Mutating a minibinder against a Micrarchaeota HAD family phosphatase

The target was a HAD family phosphatase from an unclassified Candidatus Micrarchaeota archaeon, and the sequence used may be just one domain of the protein. The site spanned several loops and helices, with many arginines and lysines, some acidic residues and a small nonpolar patch.

Target sequence: MIKTIVVDLGNVYFTHGTRRGVEKIYGMVDAPKQTVDELFKSLPGKEGALLRQGKISMNEFKKRLEERLEVSREKADELVEIWHSSYEPNEGMPELMQKLSKNYRLIVFSGTVLERVQYLDKKYDFKKHFNDFVFTFDVGLNKRDKKIFECLLGKVGAAPSECVVVDDTQRILDDAKTFGFNTILYENTKQLVKDLETLGVRV

Starting binder, a 74-residue minibinder: SSELSDAELDAIADEVVALLNAGDYKSLAKIIYDLTDDELVKVMQKLPARGLDEALDQFEQAIAEYYDENNILD

A model of the two together, with the target as the first chain:
């Protein structure tokens, strides 16, 4: 009996925006691919991970872009805009969330950046579907730290066995299972609908 | 679960170096899967003492490749 559905943003609700974004950025800067990856991807101990955990500000992050990519602040602003704009809703996901919101508690559980959330909500009004949010930048943890599931447990409003966690990353689902959550690996929206129906969710 | 001790981190660092030297990337991927980001940082900090800066660079690249293959970008 599912009461709460927990949804990731990147490569679930939205496209794989960081992957799509860095592919564009590689051609816009004269820096090694590894430097770009450390800045924008969530690699352990690097700027992209620190930003997502709220351990550095967006202003501090842009200073790191200027220094490591040898670009102006104006160029750094452009790169961040390209990064944020590379997230687009996946086909069918806004409609699915709208339908589910009528009967289920919906929670976002996302490794993301405050300024990206603001940008995407302004552009797509995505937050309207959801009852609550667990963001890595609010709690100072990434999703590979099991402690973040204590935060999630405080927000789901039901027993873990009455919740389903939807994510594109198997490691996150493996950890969720250890807390008693049902899990679905997201591949596409049609597959998600079928898997939700198997759990007794009315779509 | 409990945090890894310094001795446990040393043992993992030794194993990482051995696996890099052997080119055993399947076993290396299992280590990367099993550790948190904080634990990976702690292991990385022990690598310069066990070899040249090359071992650290190689491990960082292996982590980046593993994360990319498994969609761990956010």
């Amino acid at each position: 009996m599912i009461k709460t559905i927990v949804v990731d943003l990147g490569n679930v609700y939205f496209t794989h925006g960081t992957r799509r974004g860095v592919e564009k950025i590689y051609g816009m800067v004269d820096a090694p691919k590894q430097t770009v990856d450390e800045l924008f991807k969530s690699l352990p101990g690097k700027e992209g991970a620190l930003l997502r955990q709220g351990k550095i500000s967006m202003n501090e992050f842009k200073k790191r872009l200027e220094e490591r990519l040898e670009v102006s602040r104006e160029k750094a602003d452009e790169l961040v805009e390209i990064w944020h704009s590379s997230y687009e809703p996946n086909e069918g996901m806004p409609e699915l969330m709208q339908k589910l919101s009528k009967n289920y508690r919906l929670i976002v559980f996302s490794g993301t950046v405050l300024e990206r959330v603001q940008y995407l909500d302004k552009k797509y009004d995505f937050k309207k579907h959801f009852n609550d949010f667990v963001f890595t930048f609010d709690v100072g943890l990434n999703k590979r730290d099991k402690k973040i599931f204590e935060c999630l447990l405080g927000k789901v409003g039901a027993a873990p066995s009455e919740c389903v966690v939807v994510d594109d990353t198997q490691r996150i689902l493996d950890d969720a299972k250890t807390f008693g959550f049902n899990t679905i690996l997201y591949e596409n929206t049609k597959q998600l609908v079928k898997d939700l129906e198997t759990l007794g969710v009315r779509v | 679960s409990s945090e890894l001790s310094d001795a446990e981190l040393d043992a993992i660092a030794d194993e990482v170096v051995a696996l890099l030297n052997a080119g055993d990337y399947k076993s290396l991927a299992k280590i990367i899967y099993d550790l948190t980001d904080d634990e990976l940082v702690k292991v990385m900090q022990k690598l310069p003492a066990r070899g040249l800066d090359e071992a650290l660079d190689q491990f960082e690249q292996a982590i980046a490749e593993y994360y990319d293959e498994n969609n761990i970008l956010d």

All structures and binding effects described here were inferred by computation, and none was observed in an experiment.

In the starting model, binder helices 3 and 4 lay against the target's L43 and P44, helix 2 reached its R144 and R171, and the C-terminal tail ran toward its R52. This design served as the current lead at the outset. A script chose the mutations, all in the binder, and each step was compared with the current lead.

Step 1 combined T36→N and D68→E, and predicted affinity increased. On helix 4, E68 kept the aspartate's salt bridges to target R19 and K41, and its extra methylene may have made them easier to reach. Loop residue N36 only grazed the target, as the threonine had, while binder S1 gained hydrogen bonds to target D145. Neither mutation could be credited alone, and both entered the current lead.

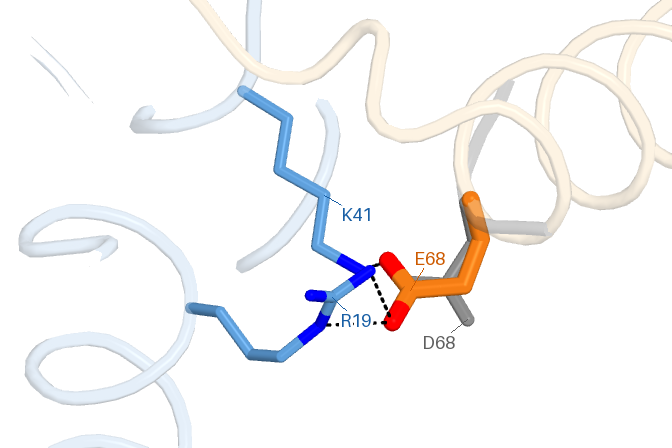
D68→E beside target R19 and K41, with the old side chain in gray, the new one in orange and target residues in blue. The close-ups each come from a single predicted structure, whose polar contacts are dashed; the text goes by what most predictions agree on, which may be fewer bonds.

Step 2 introduced L35→M, D38→K and I63→F, which were predicted to diminish binding greatly. The complex could not be modelled with confidence, so the new contacts were unknown. Previously, binder L35 had brushed target R171, D38 on helix 3 had sat near the like-charged target D145, and I63 on helix 4 had rested on target P44. Any benefit from relieving that repulsion was not apparent in this combination, and the set was dropped.

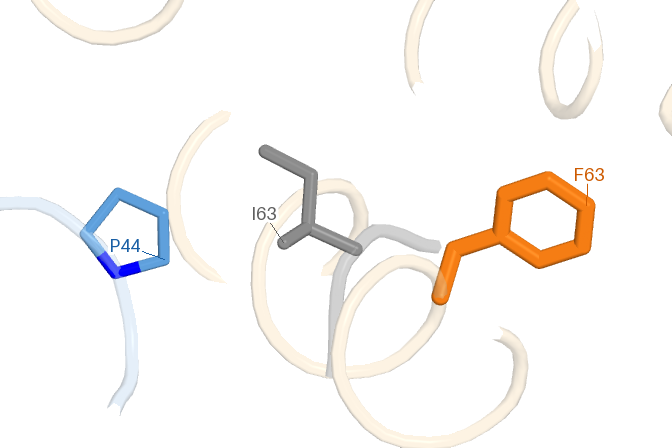
I63→F with target P44.

In step 3, M44→F and E68→R brought a large decrease in predicted affinity. The methionine on helix 3 had lain against target P44, but neither new side chain held a stable contact. Arginine at 68 replaced an acid that paired with target R19 and K41, so charge repulsion was a plausible cause, although the phenylalanine may have contributed. Neither was kept.

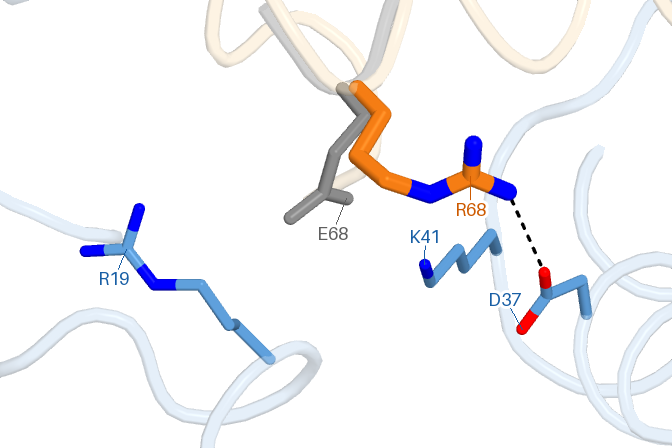
E68→R with target R19, D37 and K41.

Step 4 tested I72→E alone, and it was predicted to boost binding. The isoleucine in the tail had leaned on target R144 and T169. Glutamate preserved the contact with T169 and formed a salt bridge with R144, which also gained contacts from binder I32 and N36. A carboxylate appeared to suit the neighboring arginine better than a hydrocarbon did, and E72 joined the current lead.

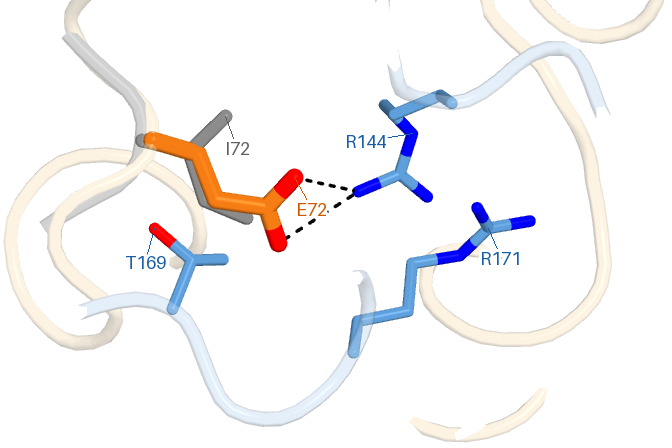
I72→E with target R144, T169 and R171.

With Y33→F in step 5, predicted affinity decreased. On helix 2, the phenylalanine still lay against target R171 and kept the backbone hydrogen bond to it, but the tyrosine's hydrogen bond to target D174 was gone. Because the two side chains differ only by a hydroxyl, that bond was the likely source of the difference. Tyrosine stayed.

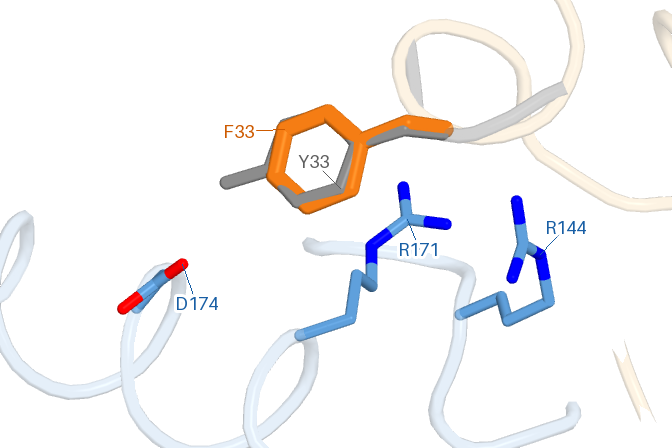
Y33→F with target R144, R171 and D174.

Step 6 paired E68→W with N70→L, and predicted affinity fell sharply. Tryptophan spread across target H16, T18, R19 and K41, but gave up the glutamate's salt bridges. At position 70 on helix 4, leucine lost the asparagine's faint touch on target T169, and the bridge from binder E72 to target R144 also disappeared. Broad ring contact seemed a poor substitute for charge pairing, and the pair was discarded.

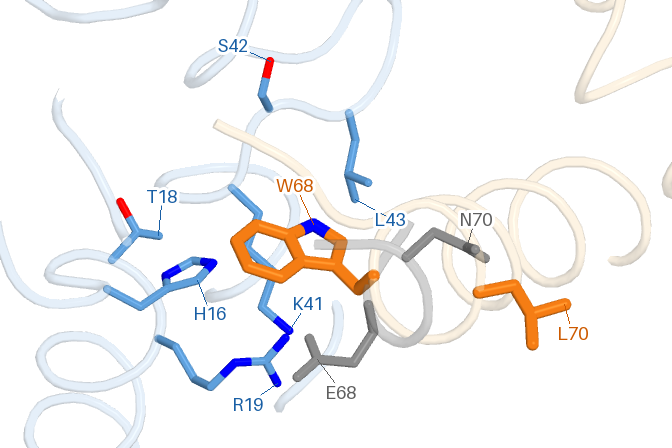
E68→W and N70→L with target H16, T18, R19, K41, S42 and L43.

Step 7, L35→Q with N70→H, left predicted affinity essentially unchanged. Position 35 donated or accepted its hydrogen bond with target R144 through the backbone, which glutamine could do as well as leucine. Histidine skimmed target T169 just as asparagine had. The current lead was retained.

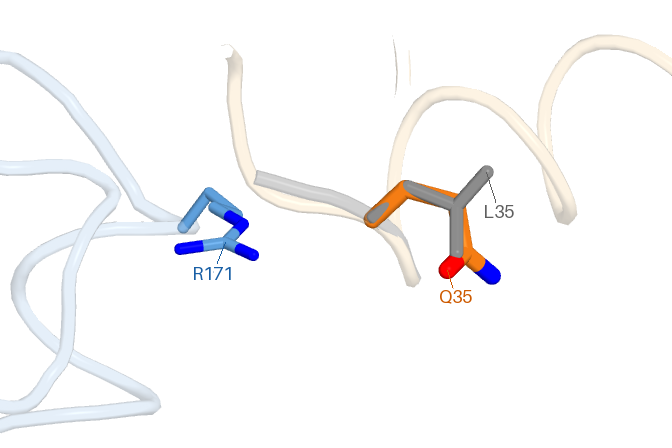
L35→Q with target R171.

The mutations of step 8, N71→D and E72→A, were predicted to diminish binding. In the tail, D71 traded a hydrogen bond to target R19 for bonds to target N11 and H16, but placed its negative charge near target D168. Alanine was too short and uncharged to maintain the salt bridge to target R144. Either effect could have accounted for the decrease, and both mutations were set aside.

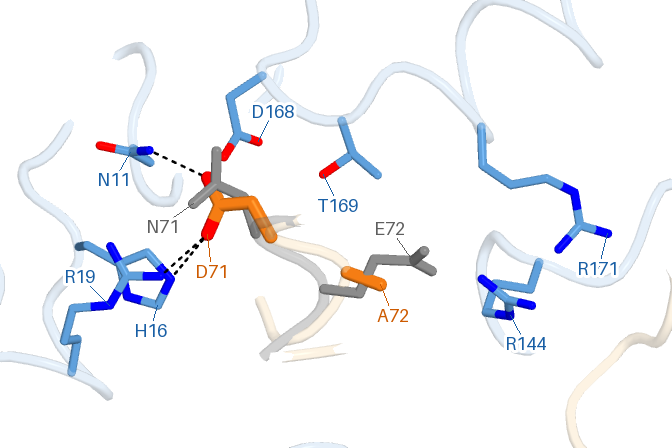
N71→D and E72→A with target N11, H16, R19, R144, D168, T169 and R171.

Step 9 made L35→Q by itself, and predicted affinity held steady. The backbone hydrogen bond to target R144 again survived, suggesting that the main chain mattered more here than the side chain. Leucine remained in the current lead.

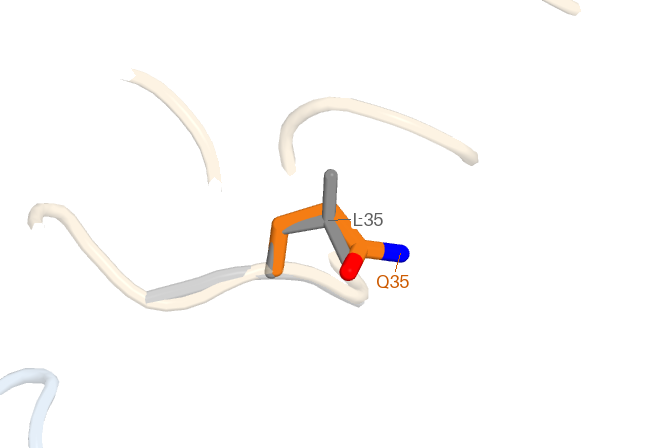
L35→Q, with no target residue near enough to be drawn.

Step 10 brought together I63→L, E72→P and L73→I, and predicted affinity decreased markedly. L63 no longer rested on target P44, and P72 lost the salt bridge to target R144. The leucine at 73 had nestled against target H16, R19 and K41 and made backbone hydrogen bonds to target S42 and R52, whereas I73 made only glancing contacts. Proline restricts the backbone and may have displaced the tail, though the three effects could not be separated. None was carried forward.

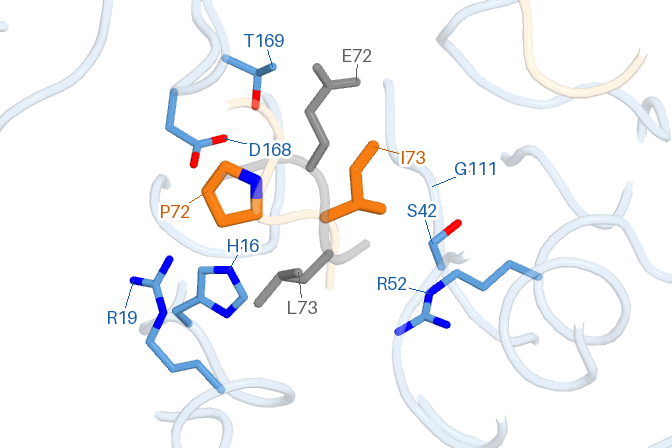
L73→I and E72→P with target H16, R19, S42, R52, G111, D168 and T169.

In step 11, L73→I alone made no appreciable difference to predicted affinity. This time isoleucine kept the leucine's contacts with target H16, R19 and K41 and the backbone bond to target S42, losing only the bond to target R52. The previous decrease therefore probably depended on the mutations at 63 or 72. The current lead kept its leucine.

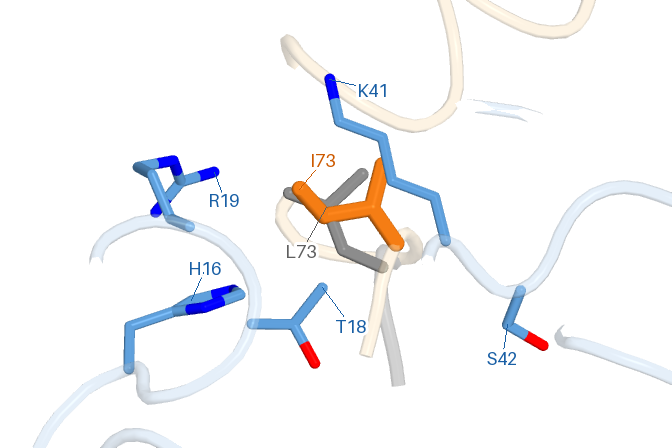
L73→I with target H16, T18, R19, K41 and S42.

After S1→G and L35→M in step 12, predicted affinity stayed about level. Glycine gave up the N-terminal serine's light touch on target K147, while methionine preserved the backbone bond to target R144. This tolerance suggested that the loss in step 2 owed more to D38→K or I63→F. Neither mutation was adopted.

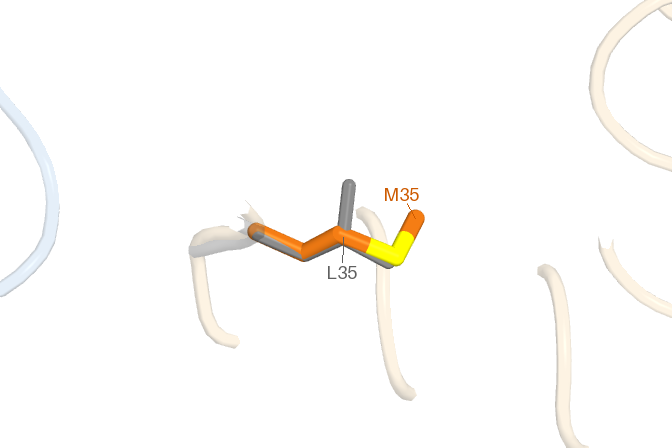
L35→M, with no target residue within drawing range.

Step 13 comprised Y66→F, N71→Q and L73→I, and was predicted to leave binding much as it was. On helix 4, F66 only grazed target R144, like the tyrosine before it. Q71 kept the hydrogen bonds to target R19 and T169 and lay against target D168 without bringing a negative charge. I73 behaved as in step 11. Binder D74 lost its salt bridge to target R116 at no evident net cost, and the current lead stood.

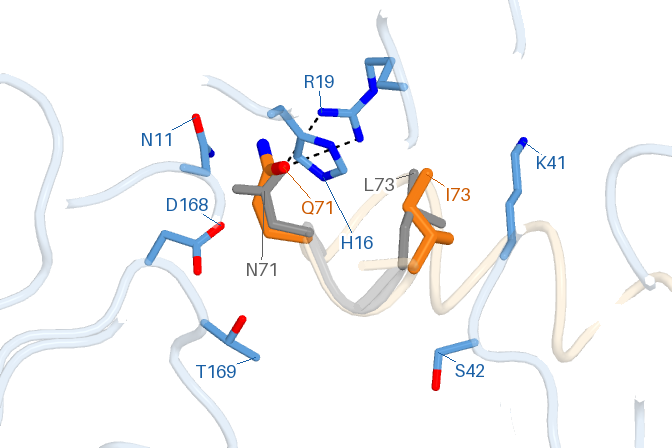
L73→I and N71→Q with target N11, H16, R19, K41, S42, D168 and T169.

For step 14, L40→F and D74→G, the predicted decrease in affinity was large. F40 on helix 3 still sat on target P44. At the C-terminus, however, glycine lost the aspartate's hydrogen bonds to target T18 and Y87 and its salt bridges to target R52 and R116. Losing this polar anchor was the likelier cause, but the bulkier F40 may have shifted the binder, since its Y33 also let go of target D174. Both mutations were rejected.

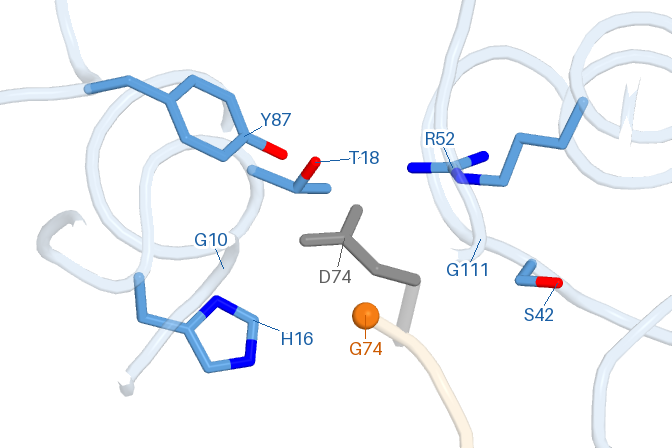
D74→G with target G10, H16, T18, S42, R52, Y87 and G111.

Step 15 applied I63→W and E68→Y, which were predicted to diminish binding substantially. W63 covered target L43 as well as P44, but binder A64 and Y67 lost their hold on L43, perhaps through crowding. Y68 lay against target K41 and L43 without the glutamate's salt bridges. As in step 6, an aromatic ring appeared unable to replace the acid, and the pair was left out.

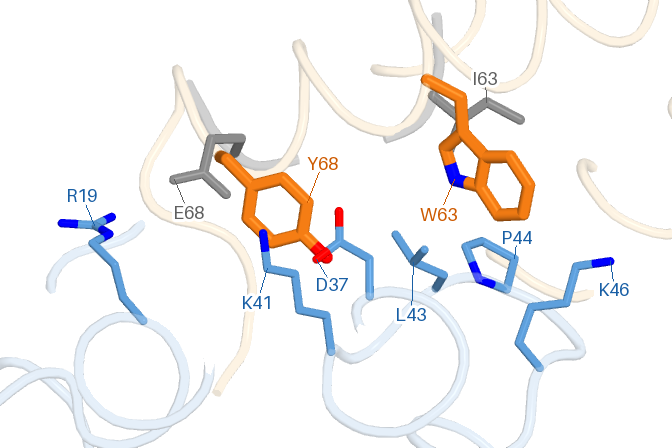
E68→Y and I63→W with target R19, D37, K41, L43, P44 and K46.

Step 16 combined E3→K, E54→D and N70→H, and predicted affinity increased. Loop positions 3 and 54 had no persistent target contact before or after, and H70 merely brushed target T169, as the asparagine had. The contacts did not explain the gain. All three mutations were carried forward.

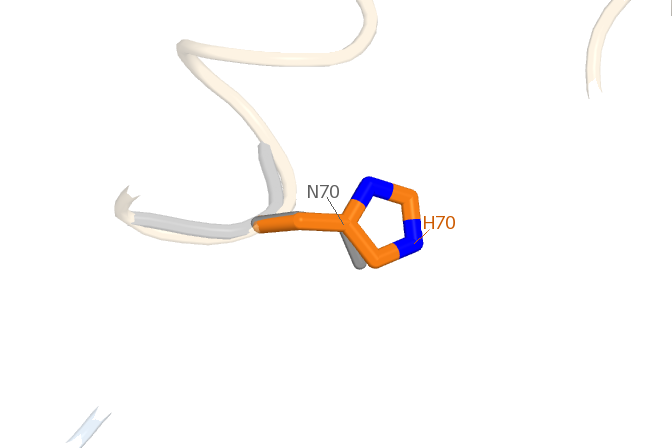
N70→H, with no target residue close enough to be drawn.

This was the best design overall, with a confidently modelled interface and a large increase in predicted affinity over the start. It carried E3→K, T36→N, E54→D, D68→E, N70→H and I72→E.

Final binder sequence: SSKLSDAELDAIADEVVALLNAGDYKSLAKIIYDLNDDELVKVMQKLPARGLDDALDQFEQAIAEYYEEHNELD

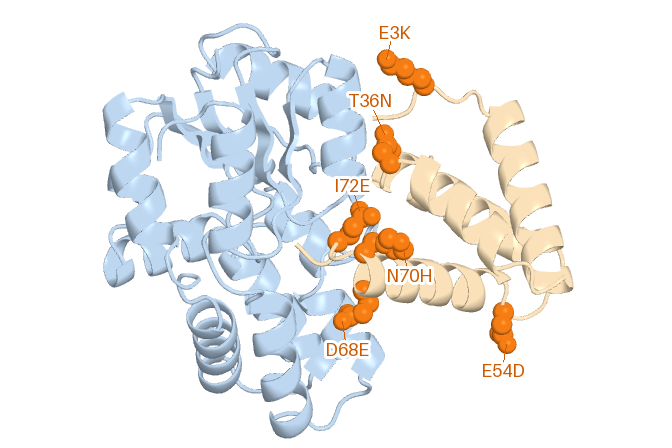
The whole final complex, with the target in pale blue, the binder in pale orange and side chains that differ from the start as orange spheres.

For this target, the predictions favored acidic binder side chains facing its basic residues: E68 for R19 and K41, E72 for R144, and D74 for R52 and R116. They also favored tyrosine at binder position 33, with its hydroxyl reaching target D174. The clearest evidence was for positions 33 and 72, each of which was mutated alone. Binder L40, V41, M44, I63, A64 and Y67 formed a largely nonpolar cover over target L43 and P44. Position 73 accepted leucine or isoleucine, position 71 a neutral amide, and position 35 leucine, methionine or glutamine.

The predictions disfavored designs with a basic or aromatic residue at 68, an acid at 71 beside target D168, alanine or proline at 72, glycine at 74, or bulky rings at 40, 44 or 63. Each of these was tested only alongside other mutations, so they are cautions rather than isolated effects.